The target is ThiS, a small bacterial sulfur-carrier protein of thiamine biosynthesis.

Target sequence: MNLIINGENKSFQAEQLTIREMLGHLDITQRKGVAVALNNAVIPQSQWEKHAVADGDHVEVIRATQGG

The binder is an antibody Fv, starting from: VH: QVQLVQSGAEVKKPGASVKVSCKVSGYTSTVAGVHWVRQAPGKGLEWMGGFSIFLDEIIYAQKFQGRVTMTEDTSTDTAYMELSSLRSEDTAVYYCATLLLSSGLGLYFDPWGQGTLVTVSS VL: QSVVTQPPSVSAAPGQKVTISCSGSSSNIGEDGVSWYQQLPGTAPKLLIYDNNKRPSGIPDRFSGSKSGTSATLGITGLQTGDEADYYCGTLDYKTFYWVFGGGTKLTVL

Computed backbone of the complex, before any changes:
């Protein structure tokens, strides 16, 4: 599966990925301070475990500076 | 096109509560949440709270914590702001506004409701 | 909590240009997504600029925005009497996730 993540092509070994799994491949394990938009639609964190990404999707991952 | 229509003006006594409604029509997928901003006469814009996509919950400015409750009813596309223990200093125009996420990942308010004047007088 | 500051007022004659500054910190203005709002007398705020420098449809190109470090600037050229309004910058503070507005700037067109 190929995704465009923050404007950069990324390839994944899976044919089925949820947003949570995609974030895991990016080493993003925390929810706090992270937002995801999929094809210009914000996907709430409560949906990440079930919301699938599709091949060729445009994903924007927004994360705040760590800690304070 | 998104439009926000707020409930009408209210006159309240100190110690009372007010609940302002904000009906959202024309919803788009770029909406990140509804937020509330107030403006006292002759003063600037003061953010009160709203839904945070980073925390996946409604959050409140510290000044209003404990006095404000913001809710959203997705079945009617209506947001509500309730402010309790009103004082004369709470006299203001209360705006709702939709927080949008741009393709450049910036956040901004567009559009704004028409405003609701709440007057608190003894 | 973050404080974002603006000059309380600016003025210039019709046809001239003016700039309005917006100063904050690394966790707010220093991040992406500064926006600017115009509030004409007796009206709700209206979006002028988003993403530091982008104009929504219907905003003329004599309105411009820029950001450098922890400071943002709204520029208005070809001033018109109809530009007389209050102007606010706004941004998210990424340490608190609170929205922050500047204190506002009253533009007088003389």

The site covers two stretches of ThiS, Arg31 to Ser46 and Glu60 to Gly68, mixing small and hydrophobic strand residues with more polar loops. Every structure and outcome here is a computed prediction, with nothing measured at the bench. Numbering runs sequentially along each chain. Binder residues are marked heavy or light, and all others belong to the target.

The starting sequence, our first working design, has no reliably modelled position on ThiS, so we cannot say what its residues touch. Is the mutant with heavy D56E and light E31M/Y94I expected to bind worse? Yes, worse. It also finds no definite placement, leaving no contacts to explain why.

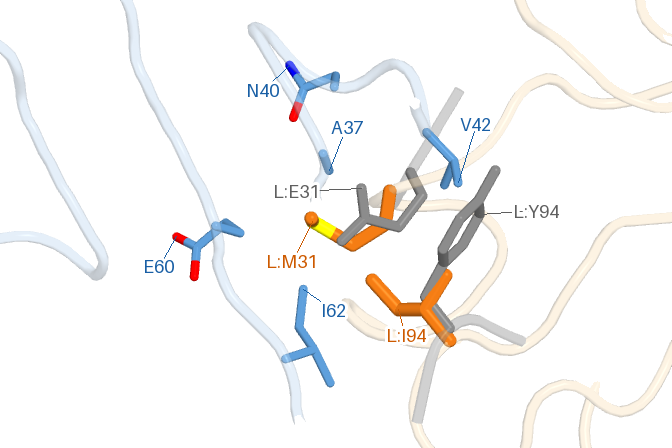
Light E31M/Y94I with Ala37, Asn40, Val42, Glu60 and Ile62, the old binder laid onto the new pose; old side chains are gray, new ones orange and target residues blue. Here and below, any dashes link polar atoms that lie close in one sampled model; only those that persist from model to model count as bonds in the text.

Assume heavy S29N were introduced, at a CDR-H1 serine with no known partner. Is binding predicted to drop? No, it stays about level. The asparagine rests against Ala41, apparently to little effect, and the edit is not kept.

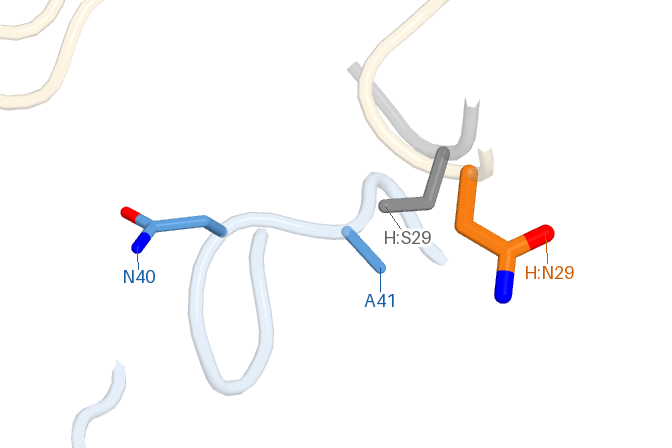
Heavy S29N with Asn40 and Ala41.

Light F97L replaces a CDR-L3 ring whose contacts are likewise unknown. Does this mutant hold the target more tightly? Seemingly not; its predicted grip is similar and its placement still uncertain. We keep the starting sequence.

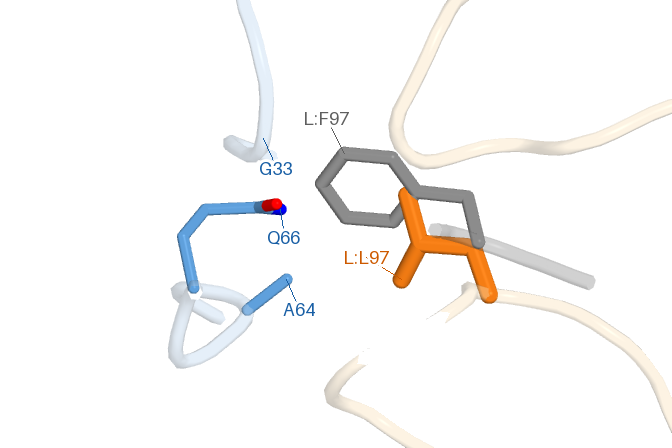
Light F97L with Gly33, Ala64 and Gln66.

How would binding shift with heavy T30S/L101F, at two still unplaced residues in CDR-H1 and CDR-H3? It is predicted to strengthen, and this becomes the working design. Heavy Ser30 makes a backbone-to-backbone hydrogen bond with Asn40, while heavy Phe101 lies against Ala37, Asn40, Val42 and Ile62. Covering that largely hydrophobic patch plausibly anchors the antibody, though we cannot separate the two edits.

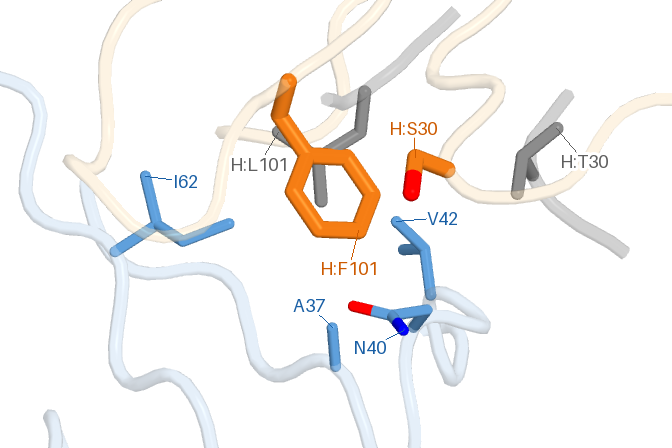
Heavy T30S/L101F with Ala37, Asn40, Val42 and Ile62.

True or false: heavy F101I, swapping the ring on that patch for a branched side chain, would cost binding. True, a large loss is predicted, and the model no longer settles on a position. In this version of the loop, the ring's reach may be needed.

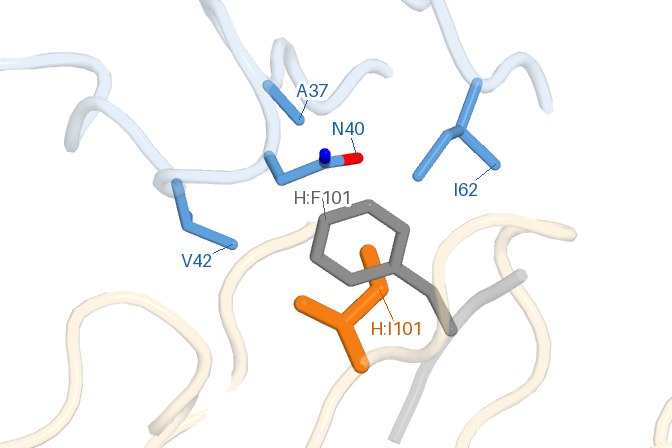
Heavy F101I with Ala37, Asn40, Val42 and Ile62.

Consider heavy S30L/F54E with light E31N. Heavy Ser30 bonds to Asn40, and light Glu31, in CDR-L1, to the backbones of Gln66 and Gly68. Heavy Phe54, in CDR-H2, spans Gly33, Val34, Ala35, Ile62, Arg63 and Ala64, its backbone bonding to Gly33 and Gln45. Is this mutant expected to bind worse? Yes, far worse, with no dependable placement. Putting a charge on that mostly nonpolar surface is a likely cause, but any of the edits could contribute.

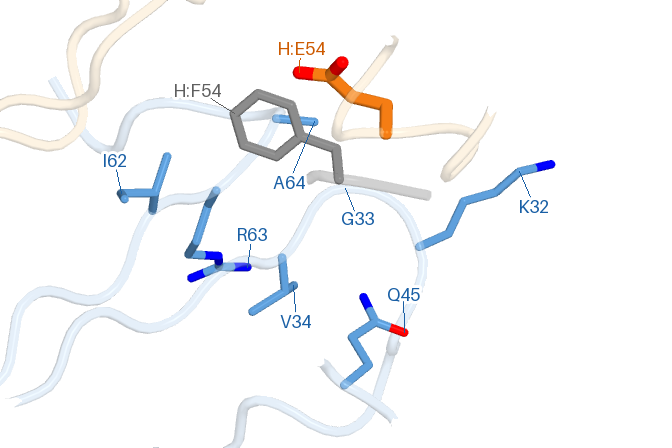
Heavy F54E with Lys32, Gly33, Val34, Gln45, Ile62, Arg63 and Ala64.

Assume heavy I53V/S103H/L105M were introduced. Heavy Ile53 sits on Ala35, Val42 and Ile62, while in CDR-H3 heavy Ser103 grazes Glu60 and heavy Leu105 meets Ile62. Is binding predicted to drop? Yes, sharply, and the arrangement becomes uncertain. Valine may underfill its patch, or histidine may crowd the loop.

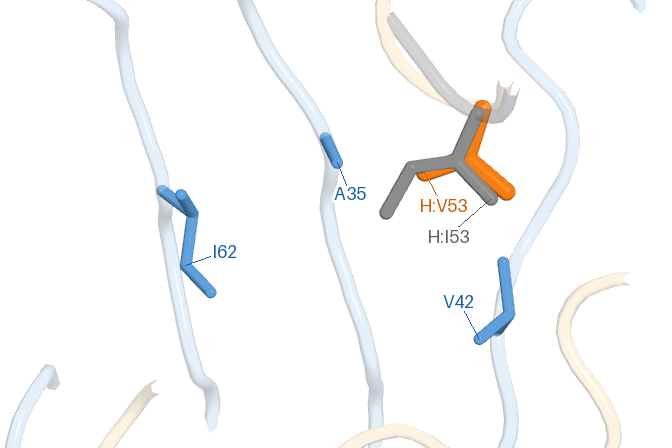
Heavy I53V with Ala35, Val42 and Ile62.

Heavy L55D replaces a CDR-H2 leucine that leans on Lys32. Does this mutant hold on more tightly? Seemingly not; its predicted grip loosens greatly, and no clear docking remains. Aspartate might have paired with the lysine, but in this setting the leucine's nonpolar contact appears more useful.

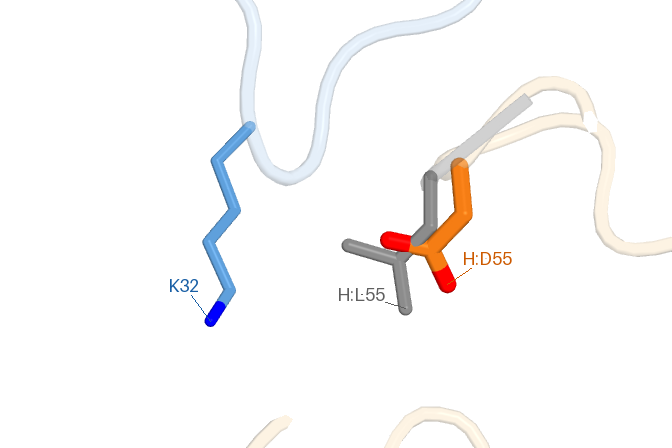
Heavy L55D with Lys32.

Heavy Phe54 covers its broad patch, heavy Leu105 touches Ile62, and light Phe97 rests on Lys32, Gly33 and Ala64. How would binding shift with heavy F54I/L105F and light F97D? It would likely weaken a great deal, with no trustworthy placement. Removing both rings around Gly33 and Ala64 may be responsible, as may the added bulk in CDR-H3.

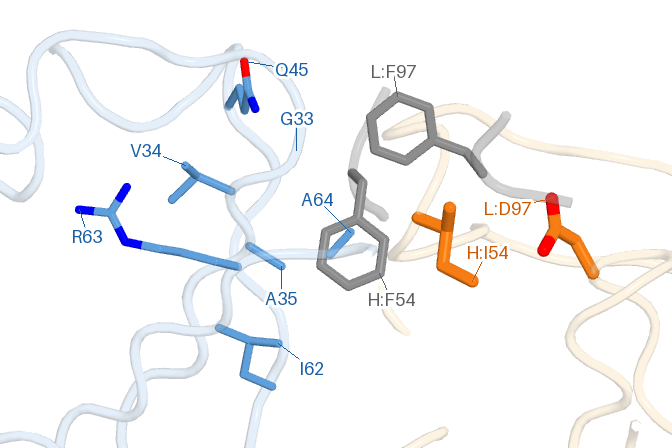
Heavy F54I and light F97D with Gly33, Val34, Ala35, Gln45, Ile62, Arg63 and Ala64.

True or false: heavy L105G, deleting the side chain that meets Ile62, would cost binding. False; predicted binding improves, and we carry the edit forward. The glycine only brushes Glu60 and Ile62, but the backbone of neighbouring heavy Gly104 gains a hydrogen bond to Glu60. Less bulk and more flexibility probably let the loop settle closer.

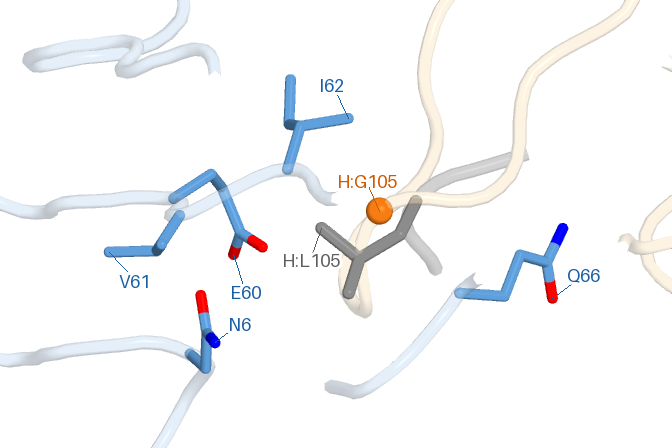
Heavy L105G with Asn6, Glu60, Val61, Ile62 and Gln66.

Heavy S103N enlarges the serine that grazes Glu60. Is this mutant expected to bind worse? Yes, worse. Asparagine makes the same glancing contact, so the contacts offer no explanation.

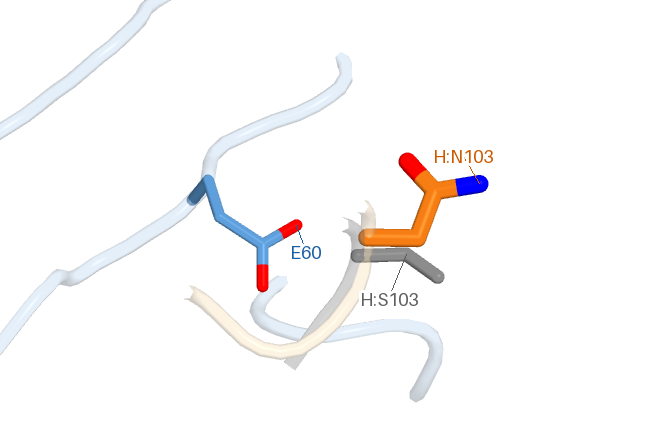
Heavy S103N with Glu60.

Assume light F97N were introduced, replacing the ring on Lys32, Gly33 and Ala64. Is binding predicted to drop? Yes, steeply, and the model loses any firm placement. A short polar amide is presumably a poor cover for glycine, alanine and the lysine's hydrocarbon stem.

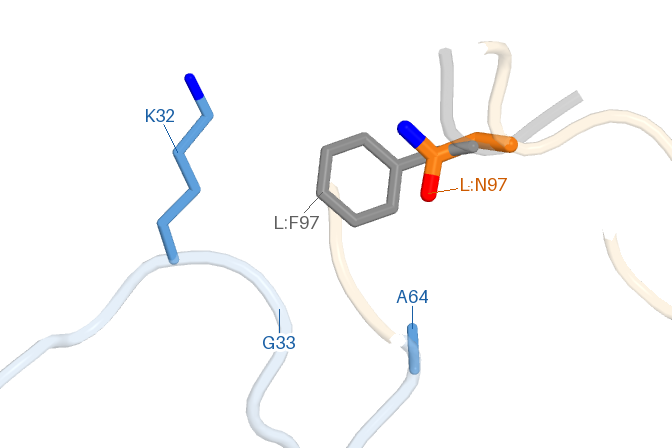
Light F97N with Lys32, Gly33 and Ala64.

Take heavy F54I/F101M/G104P. Heavy Phe54 holds its patch, heavy Phe101 now reaches Glu60 as well, and heavy Gly104 bonds to Glu60. Does this mutant hold on more tightly? Seemingly not; its predicted grip is far looser, and the antibody shifts. Heavy Ile54 touches only Ala64. Heavy Met101 keeps Ala37 and Ile62 and bonds to the Asn40 backbone, while heavy Pro104 meets Ile62 but has no backbone NH to offer Glu60. Other CDR-H2 contacts with Lys32, Pro44 and Ile62 vanish, suggesting that the edits together unseat that loop.

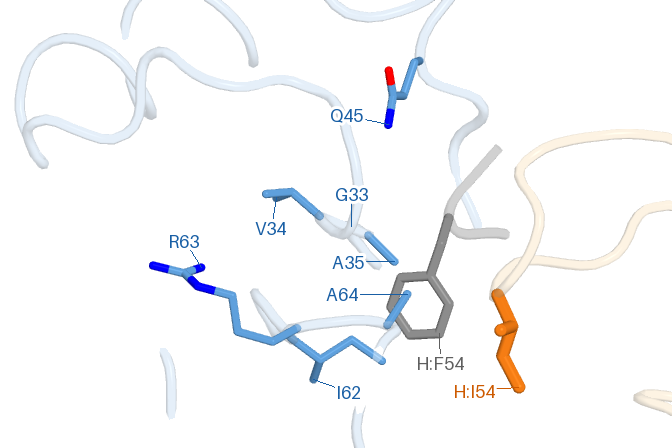
Heavy F54I with Gly33, Val34, Ala35, Gln45, Ile62, Arg63 and Ala64.

How would binding shift if today's working design took on heavy F101I, replacing the ring on Ala37, Asn40, Val42, Glu60 and Ile62? It is predicted to strengthen, and we keep it. The isoleucine rests on Val42, and its backbone and that of heavy Ser103 bond to Asn40. Light Glu31 gains contacts with Ala64 and Thr65, although CDR-H2 gives up some packing on Ile62, Arg63 and Ala64. The same edit was harmful earlier, and the only sequence difference is heavy Gly105, which may let the loop accommodate isoleucine.

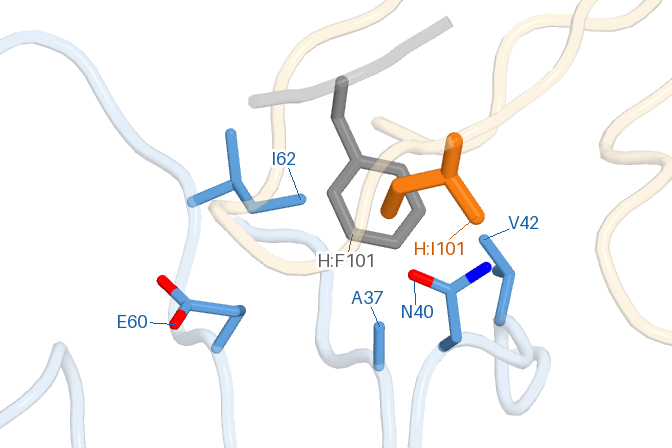
Heavy F101I with Ala37, Asn40, Val42, Glu60 and Ile62.

In heavy S52N/L55D/Y108L, the leucine being replaced leans on Lys32, while the CDR-H2 serine and CDR-H3 tyrosine have no lasting target contact. True or false: this would cost binding. False; a gain is predicted, giving a new working design. Heavy Asp55 just skims Gln45, and the other two positions stay clear of the target. Heavy Ala32 and heavy Phe51 now meet Pro44, and heavy Phe54 regains Arg63, while the new heavy Ser103 and light Glu31 contacts are lost. The benefit looks indirect, and since heavy L55D was damaging alone, it probably depends on its companions or the altered CDR-H3.

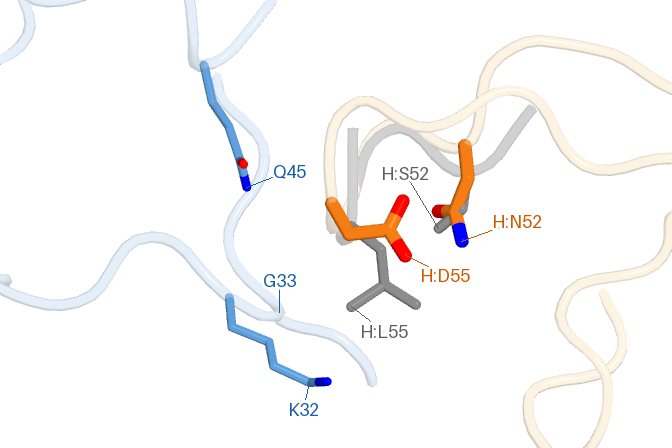
Heavy S52N/L55D with Lys32, Gly33 and Gln45.

Heavy F54L/G105S changes the ring, again spanning its full patch, and the glycine that brushes Glu60 and Ile62. Is this mutant expected to bind worse? Yes, far worse. Heavy Leu54 keeps both backbone bonds but covers only Gly33 and Val34, and light Tyr94 and light Phe97 lose Ala64. Heavy Ser105 bonds to Glu60 and touches Ile62. Reduced coverage seems the likelier cause, though the serine could also displace its loop.

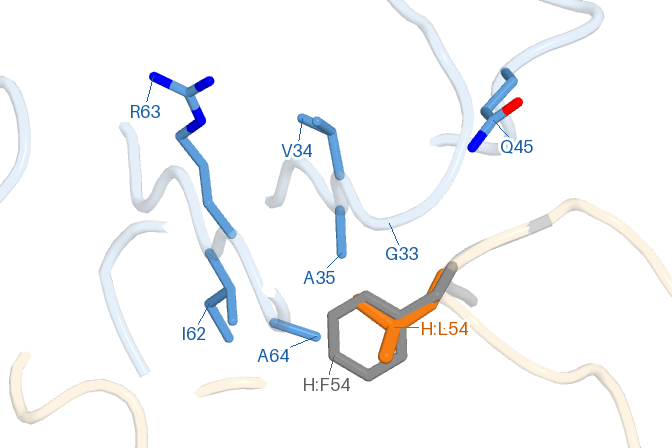
Heavy F54L with Gly33, Val34, Ala35, Gln45, Ile62, Arg63 and Ala64.

Assume heavy S30D/L100M/I101F were introduced. Heavy Ser30 now has no steady partner, and heavy Leu100 grazes Asn40 and Ala41. Heavy Ile101 contacts Ala37, Val42, Glu60 and Ile62, with backbone bonds to Asn40. Is binding predicted to drop? Yes, greatly, and no reliable placement survives. The ring may no longer fit this loop, but the other edits cannot be cleared.

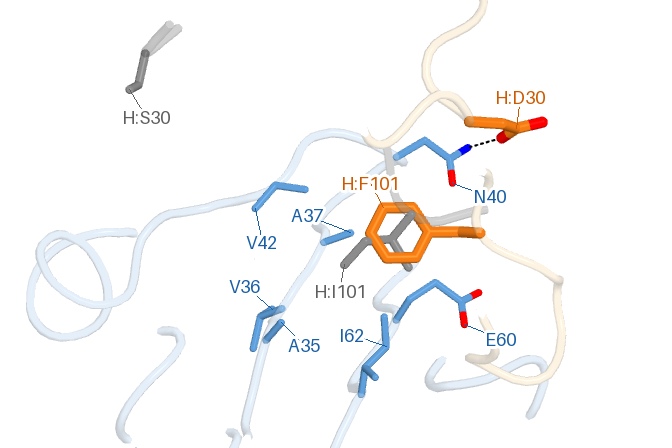
Heavy S30D/I101F with Ala35, Val36, Ala37, Asn40, Val42, Glu60 and Ile62.

The best design overall therefore carries heavy T30S/S52N/L55D/L101I/L105G/Y108L and an unchanged light chain. It is predicted to bind far better than the start, with a confidently modelled interface.

Its sequence is: VH: QVQLVQSGAEVKKPGASVKVSCKVSGYTSSVAGVHWVRQAPGKGLEWMGGFNIFDDEIIYAQKFQGRVTMTEDTSTDTAYMELSSLRSEDTAVYYCATLLISSGGGLLFDPWGQGTLVTVSS VL: QSVVTQPPSVSAAPGQKVTISCSGSSSNIGEDGVSWYQQLPGTAPKLLIYDNNKRPSGIPDRFSGSKSGTSATLGITGLQTGDEADYYCGTLDYKTFYWVFGGGTKLTVL

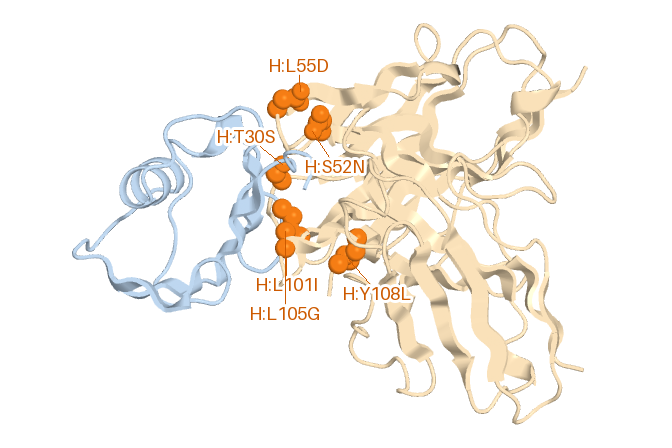
The whole final complex, with the target pale blue, the binder pale orange and side chains that differ from the start as orange spheres.

What, then, does ThiS want? The predictions favor hydrophobic cover for its strands, edged by backbone hydrogen bonds. Heavy Phe54 supplies a broad ring across Gly33 to Ala35 and Ile62 to Ala64, with heavy Ile53 beside it on Ala35 and Val42. Heavy position 101 needs a hydrophobic side chain over Ala37, Val42 and Ile62, with its backbone near Asn40. Isoleucine is preferred once heavy position 105 is glycine, and phenylalanine while it is leucine. Around the rim, heavy Ala32, heavy Phe51 and heavy Asp56 meet Pro44, the aspartate also bonding to the backbones of Gln45 and Ser46. Light Tyr94 and light Phe97 cover Ala64, and light Glu31 bonds to Thr65.

The predictions argue against a polar residue at light position 97 and against extra bulk at heavy positions 103 and 105. Every mutant that replaced heavy Phe54 also fared far worse, though always alongside other edits. Judge each substitution with its neighbours, since the same edit can hurt in one loop setting and help in another.